# Fitting a minibinder to the globin domain of yeast flavohemoprotein

The starting design is a 73-residue, three-helix minibinder that lays its first helix across the globin domain of *Saccharomyces cerevisiae* flavohemoprotein.

Target sequence: MLAEKTRSIIKATVPVLEQQGTVITRTFYKNMLTEHTELLNIFNRTNQKVGAQPNALATTVLAAAKNIDDLSVLMDHVKQIGHKHRALQIKPEHYPIVGEYLLKAIKEVLGDAATPEIINAWGEAYQAIADIFITVEK

Starting binder: MTDVEFILFVSKAMGTNILAAHNLGGISEEEHKESVRALIESVEKMISDFKDEMTKEEREIAEEIIQVLKNEL

A model of the two together, with the target as the first chain:
């Protein structure tokens, strides 16, 4: 499904992003909430709590990325998680928004190492992962 | 995307984040419950602040999110 070059880039970059998972999480929400500053009052305390937690936002995406050669192994896990917490499932049309802020966070974490090739590879990987969630949550 | 729709989207993302972090371990039950309470407060504040702008469907979704989070307490 994904090209071999894309999968190789993902496998090569997963370790550094995994090490920086808390930073990815904080960056993700920081960027999202600063673009909606009028709403920061609602999430101020929650954002502080979430940003202090280990690696939680990146966990599903990075775990999926570790299995980038065969994402079908995630189907049953995604089904179990989705059914258990249906109220927390985001709408299918919101997955591009998650992708946008996730890629921005990855780019910031990688800094000067974030080549267009690497960011494009993560964009493709994210879309493949999101398609699994969208399919399962139908 | 309306303000309510965006707030619900963020609430769902943060809720998933909080539950996943708990499953990973490495945080105390007290830290977990404080995070859960913080998100409940955020959703309740949205309901209060956006009462006249929320649809019935959006209100029902917000209440379901609160109930899922309360089950963690």
């Amino acid at each position: 499904m994904l090209a071999e070059k894309t999968r190789s880039i993902i496998k090569a970059t997963v370790p550094v992003l995994e090490q920086q998972g808390t930073v990815i999480t904080r960056t993700f929400y920081k960027n999202m909430l600063t673009e909606h500053t009028e709403l920061l009052n609602i999430f101020n305390r929650t954002n502080q709590k979430v940003g202090a937690q280990p690696n939680a936002l990146a966990t599903t995406v990075l775990a999926a990325a570790k299995n980038i050669d065969d994402l079908s192994v995630l189907m049953d896990h995604v089904k179990q998680i989705g059914h258990k917490h249906r109220a927390l499932q985001i709408k299918p049309e919101h997955y591009p928004i998650v992708g946008e802020y996730l890629l921005k966070a990855i780019k910031e974490v990688l800094g000067d190492a974030a080549t267009p090739e690497i960011i494009n590879a993560w964009g493709e990987a994210y879309q493949a992962i999101a398609d699994i969630f969208i399919t399962v949550e139908k | 995307m309306t303000d309510v729709e965006f707030i619900l989207f963020v609430s769902k993302a943060m809720g998933t984040n909080i539950l996943a972090a708990h499953n990973l371990g490495g945080i105390s039950e007290e830290e977990h419950k404080e995070s859960v309470r913080a998100l409940i407060e955020s959703v309740e504040k949205m309901i209060s602040d956006f009462k006249d702008e929320m649809t019935k469907e959006e209100r029902e979704i917000a209440e379901e999110i609160i109930q899922v989070l309360k089950n963690e307490l």

Helix 1 does most of the touching, with binder residues F6, I7, F9 and V10 against a hydrophobic surface that includes target M32, L39, F43 and I97. Helix 2 runs beside target I42, R45 and T46, while helix 3 reaches target A87 and L88.

All structures and binding outcomes here are computed, and none has been checked by experiment. Each variant is compared with its parent, the best design up to that point, and substitutions always refer to the binder.

## The middle of helix 1 and its neighbors

The first variant combines N17F and I65Y. Binder N17 hydrogen-bonds to target Y29 and touches V50, A56 and L57, while binder I65 rests against target A87 and L88. In the prediction, the change seems to hurt badly, and it is dropped. No reliable pose emerges, so contacts cannot explain the loss. One or both rings may be too bulky for their sites.

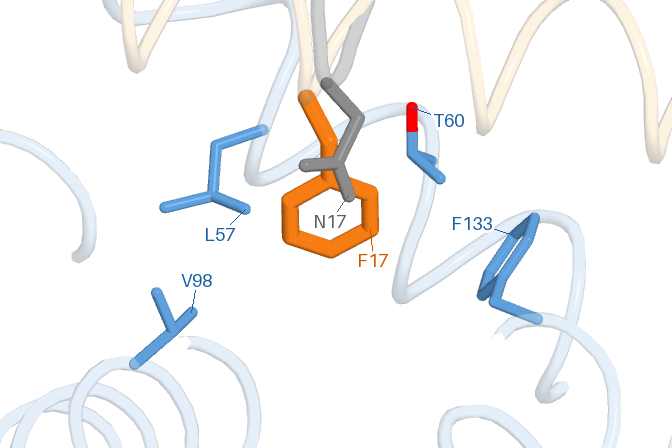
N17F with the old binder laid onto the new pose, showing the old side chain in gray, the new one in orange, and target L57, T60, V98 and F133 in blue. Each close-up shows one of several predicted models, with close polar atoms joined by dashes; the text goes by what most predictions agree on, which may be fewer bonds.

Next come A13F and A20L. Binder A13 touches target Y29 and hydrogen-bonds to it through the backbone, while A20 only grazes target A56. There is reason to expect that the pair makes binding stronger, and it becomes the parent. F13 nestles among target F28, Y29, L57, I90 and V98, and L20 reaches target T60, L74, H77, V78 and I81. Filling hydrophobic space probably outweighs the lost hydrogen bond between binder N17 and target Y29, though neither substitution can take the credit alone.

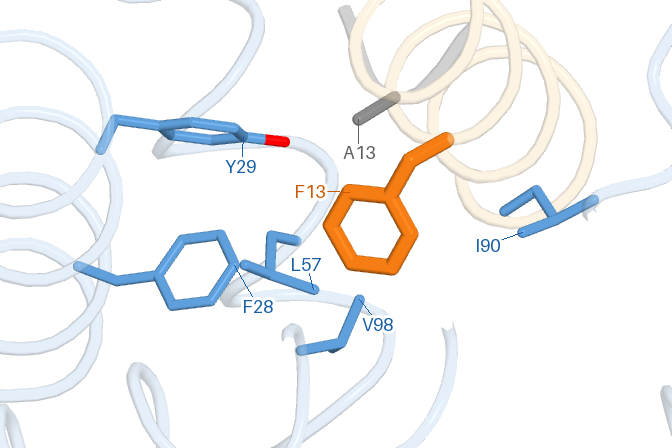
A13F among target F28, Y29, L57, I90 and V98.

S11Q lengthens a serine that just brushes target F43. Should the binder carry it, its predicted affinity will hold steady, so the parent stays. Glutamine makes fuller contact with F43, but a polar side chain may gain little against that ring.

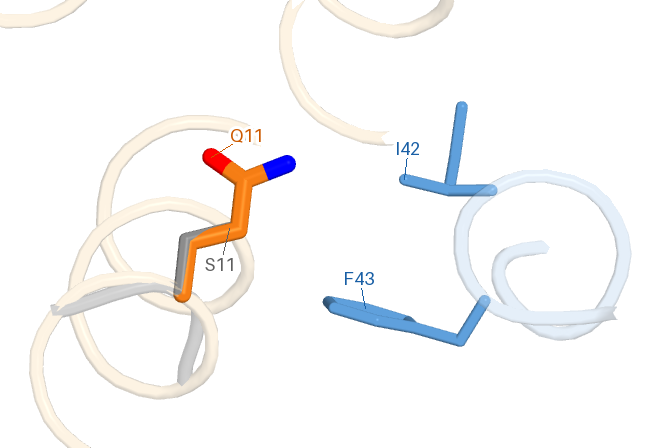
S11Q beside target I42 and F43.

## The flanks formed by helices 2 and 3

V68S replaces a helix 3 valine lying against target H85 and L88. The computed outcome, relative to the parent, is a slight gain, and V68S is carried forward. The serine hydrogen-bonds to target H85, and binder E72 gains its own hydrogen bond to H85 plus a salt bridge with target K84. This small polar network may account for the improvement.

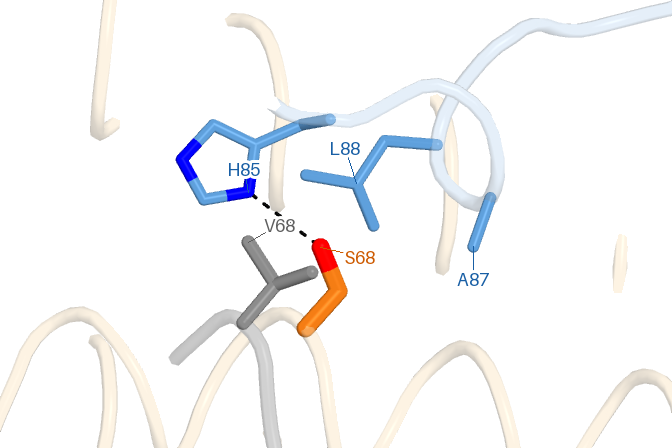
V68S beside target H85, A87 and L88.

The following variant pairs A38N with the reversal S68V. Binder A38 touches target T46, and S68 holds its hydrogen bond to target H85. The change seems to do nothing to modelled binding and is not kept. N38 only skims target R45 and T46, V68 leans on target H85, and binder E72 loses its salt bridge. Giving up the serine at no evident cost suggests that its advantage is marginal.

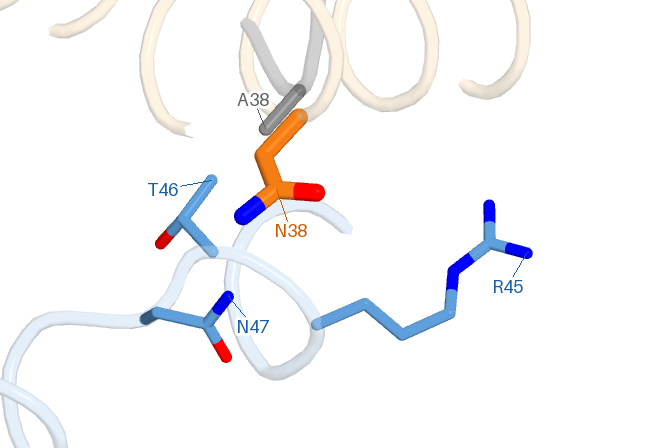
A38N near target R45, T46 and N47.

A38N is then made alone, again replacing the alanine next to target T46. There is reason to expect binding that is neither stronger nor weaker, and A38 stays. The asparagine scarcely reaches target T46 and V50, so it probably sits too near the rim to matter.

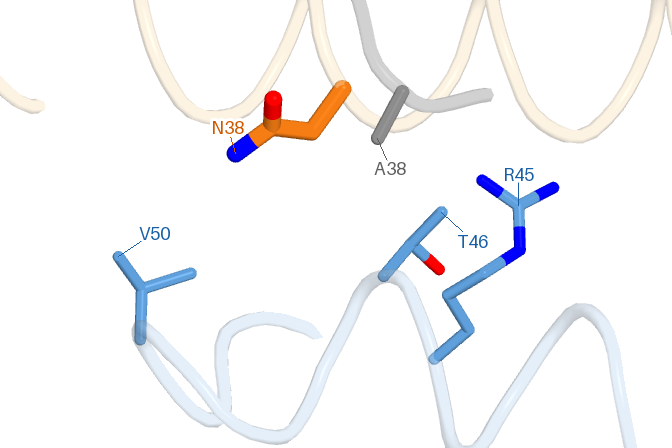
A38N near target R45, T46 and V50.

## Along the contact face of helix 1

L20Q puts a polar side chain where leucine meets target T60, L74, H77 and I81. With it, the binder's affinity is predicted to hold steady, and the parent keeps L20. Glutamine lies against target V78 and I81 and hydrogen-bonds to the backbone of H77. That bond may repay the lost hydrophobic contact, so this site does not appear to insist on a nonpolar residue.

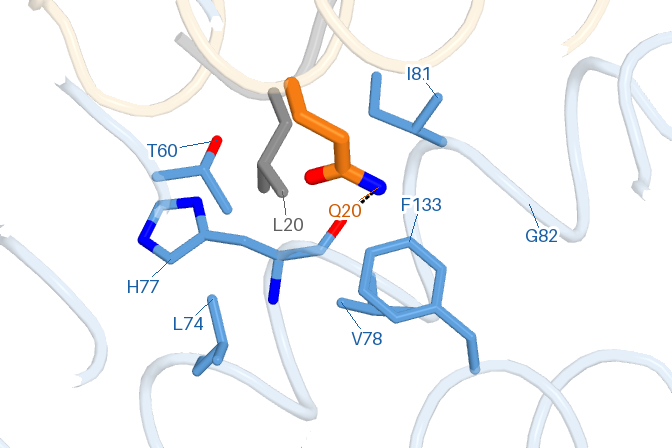
L20Q among target T60, L74, H77, V78 and I81.

K12Q and K45Y come together. Binder K12 lies along target L88 and I90 and hydrogen-bonds to the backbone of Q89, while binder K45 touches target N41 and I42. The predicted outcome is a wash, so both lysines remain. Q12 bonds to the backbone of target A87 and Q89, and Y45 rests on target I42 and T46. Both seem to trade existing contacts for comparable ones.

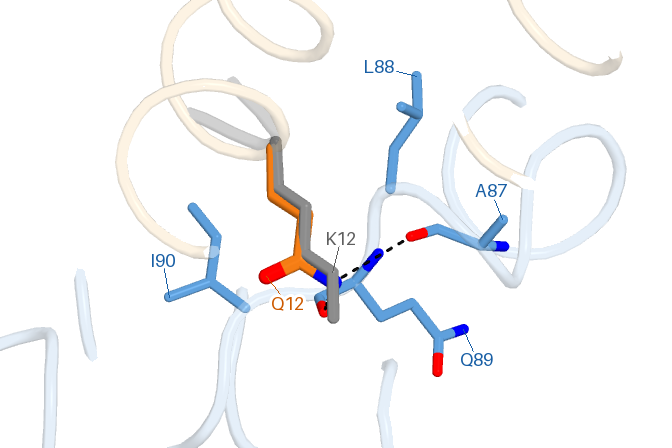
K12Q beside target A87, L88, Q89 and I90.

V10L enlarges a valine that meets target M32 and F43. The change seems to do nothing for computed binding and is set aside. Leucine touches the same residues, suggesting that its extra carbon finds no useful new surface.

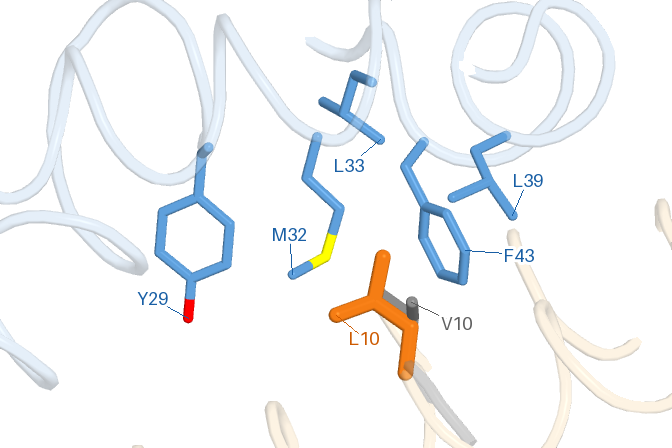
V10L among target Y29, M32, L33, L39 and F43.

V10I alters that same valine, this time with E72H, which replaces the glutamate bonded to target K84 and H85. There is reason to expect that binding stays as it is, and neither is adopted. I10 adds contact with target L39, while H72 still touches target H85 but gives up the salt bridge and hydrogen bond. A small gain and loss may cancel, or both substitutions may be neutral.

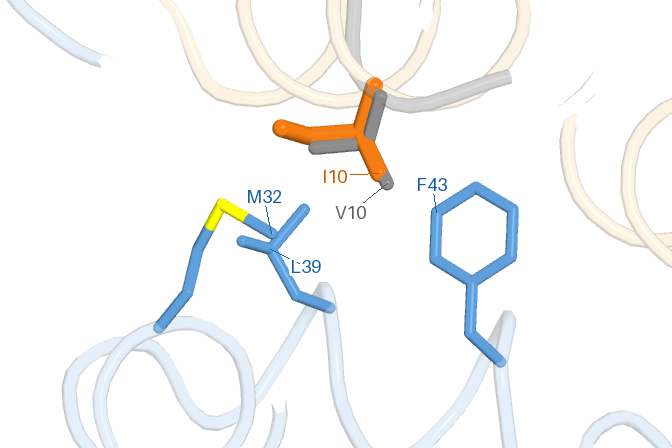
V10I against target M32, L39 and F43.

## Near target R45 and E38

A38D places a negative charge where binder A38 touches target T46. Should the binder carry it, its modelled affinity will hold steady, so the parent is unchanged. The aspartate does form a salt bridge with target R45. Such pairs often yield little at an exposed edge, where water competes for both partners, and that may apply here.

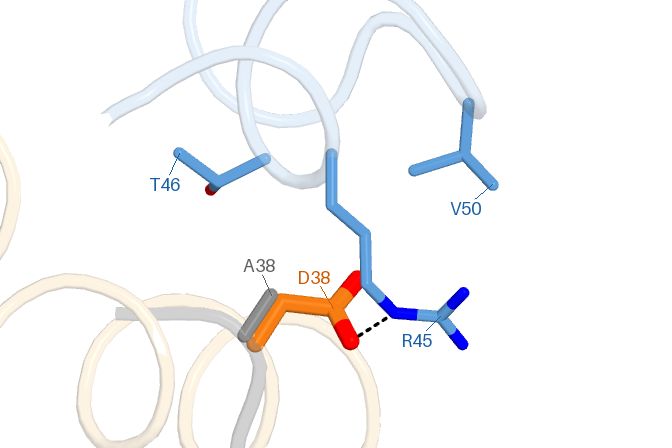
A38D near target R45, T46 and V50.

D3K reverses the charge of a binder aspartate that sits close to the likewise negative target E38. Against the parent, the predicted outcome is a slight gain, and D3K is carried forward. The lysine settles against E38 without a modelled salt bridge, so the likeliest benefit is relief from repulsion between the two acids.

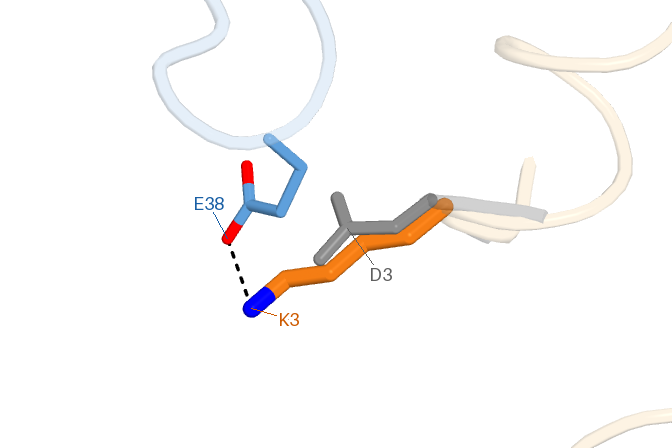
D3K beside target E38.

## Near target I81, I42 and T46

L20M and A38T change the leucine lying against target T60, L74, H77 and I81 and the alanine beside target T46. The pair seems to do nothing to predicted binding and is left behind. M20 exchanges target T60 for V78, while T38 touches target R45 and hydrogen-bonds to T46 through its own backbone. Methionine probably fills the space about as well as leucine or glutamine.

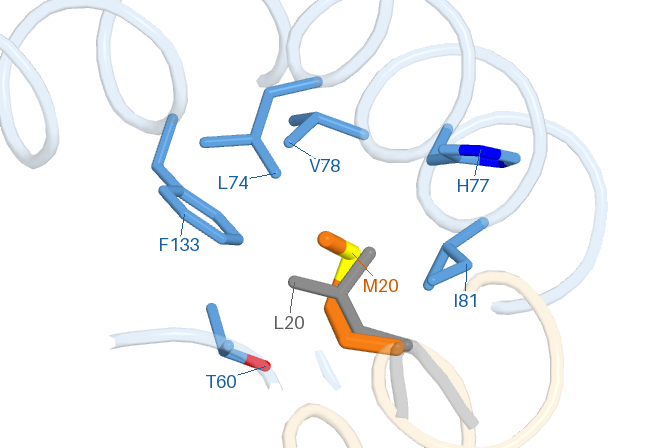
L20M among target T60, L74, H77, V78, I81 and F133.

F50Y adds a hydroxyl to a helix 2 ring that rests on target I42. Binding is expected to be neither stronger nor weaker, so the parent stands. Tyrosine keeps the I42 contact, and its hydroxyl apparently finds no partner on the target.

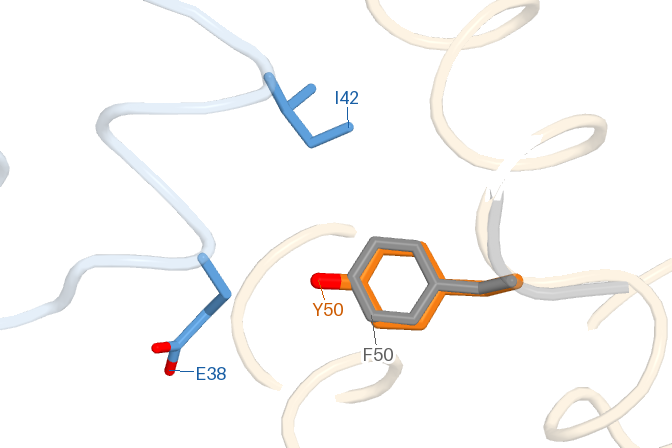
F50Y near target E38 and I42.

A38N returns, now in the parent containing K3, where the alanine still touches target T46. With this substitution, computed affinity holds steady, and alanine is retained. The asparagine now meets target K49. Its shifting partners from variant to variant suggest that it has no well-defined site to occupy.

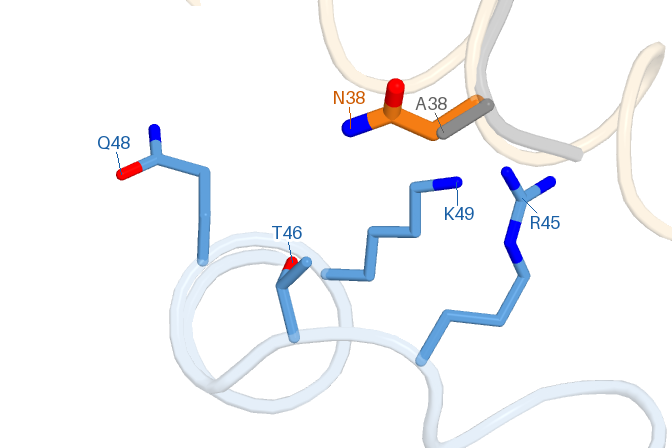
A38N near target R45, T46, Q48 and K49.

## Where helix 3 meets target L88

S68W puts a large ring in place of the serine hydrogen-bonded to target H85. The predicted outcome is a wash, and S68 stays. Tryptophan lies against target H83 and L88 instead, so added surface contact may offset the lost hydrogen bonding.

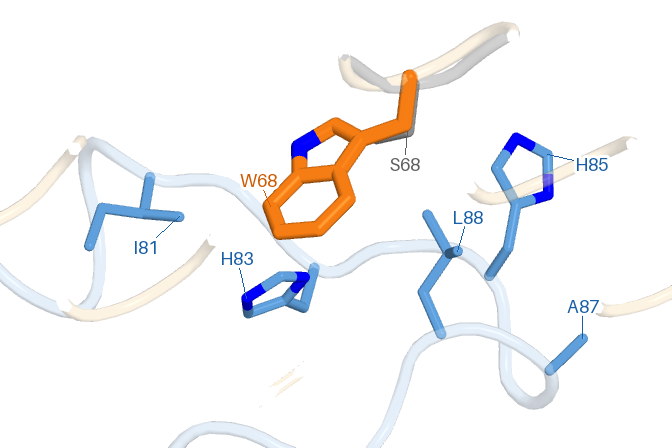
S68W among target I81, H83, H85, A87 and L88.

Another variant joins F50Y with I65L. Binder F50 touches target I42, and I65 touches target A87 and L88. In the prediction, the change seems to help slightly, and both substitutions are kept. Y50 now only grazes target E38 and I42, while L65 rests on target L88. Since F50Y alone is neutral in the same parent, the gain probably comes from I65L or from the combination. The contacts do not show why.

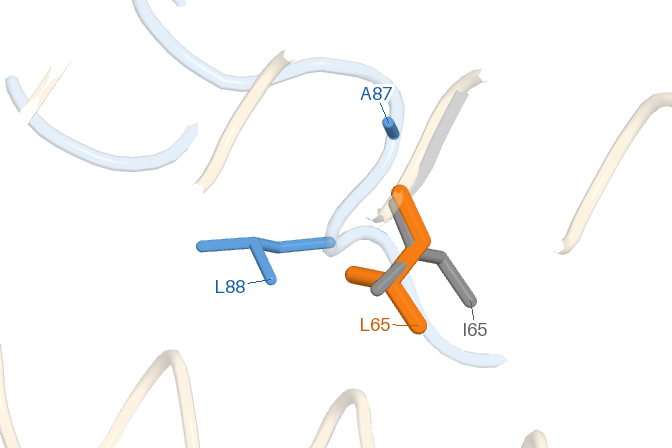
I65L beside target A87 and L88.

## What the target wants from a binder

The best design overall carries D3K, A13F, A20L, F50Y, I65L and V68S. It is predicted to bind far better than the start, with a confidently modelled interface.

Final binder: MTKVEFILFVSKFMGTNILLAHNLGGISEEEHKESVRALIESVEKMISDYKDEMTKEEREIAEELIQSLKNEL

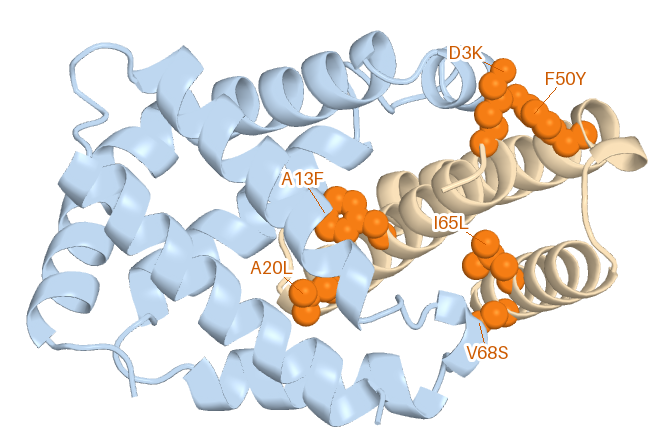
The whole final complex, with the target in pale blue, the binder in pale orange, and side chains that differ from the start as orange spheres.

The predictions favor a well-filled hydrophobic face on helix 1. Binder F6, I7, F9 and V10 cover the surface running from target L39 and F43 to I97. The clearest gain comes from replacing two alanines together, with an aromatic ring at position 13 near target F28 and Y29 and a longer side chain at position 20 near target I81. Leucine, methionine and glutamine fare alike at 20, as do valine, leucine and isoleucine at 10.

Around that core, the predicted preferences are mild. They favor lysine over aspartate at binder position 3, opposite target E38, and leucine at 65 against target L88, at least alongside Y50. Serine at 68 and glutamate at 72 offer polar partners to target H85 and K84, although variants lacking one of them do about as well. Nothing tried at binder positions 11, 12, 38 or 45 improves predicted binding.

The predictions argue against leaving both 13 and 20 as alanine and, more gently, against an acid at 3. Above all, they argue against combining phenylalanine at 17 with tyrosine at 65.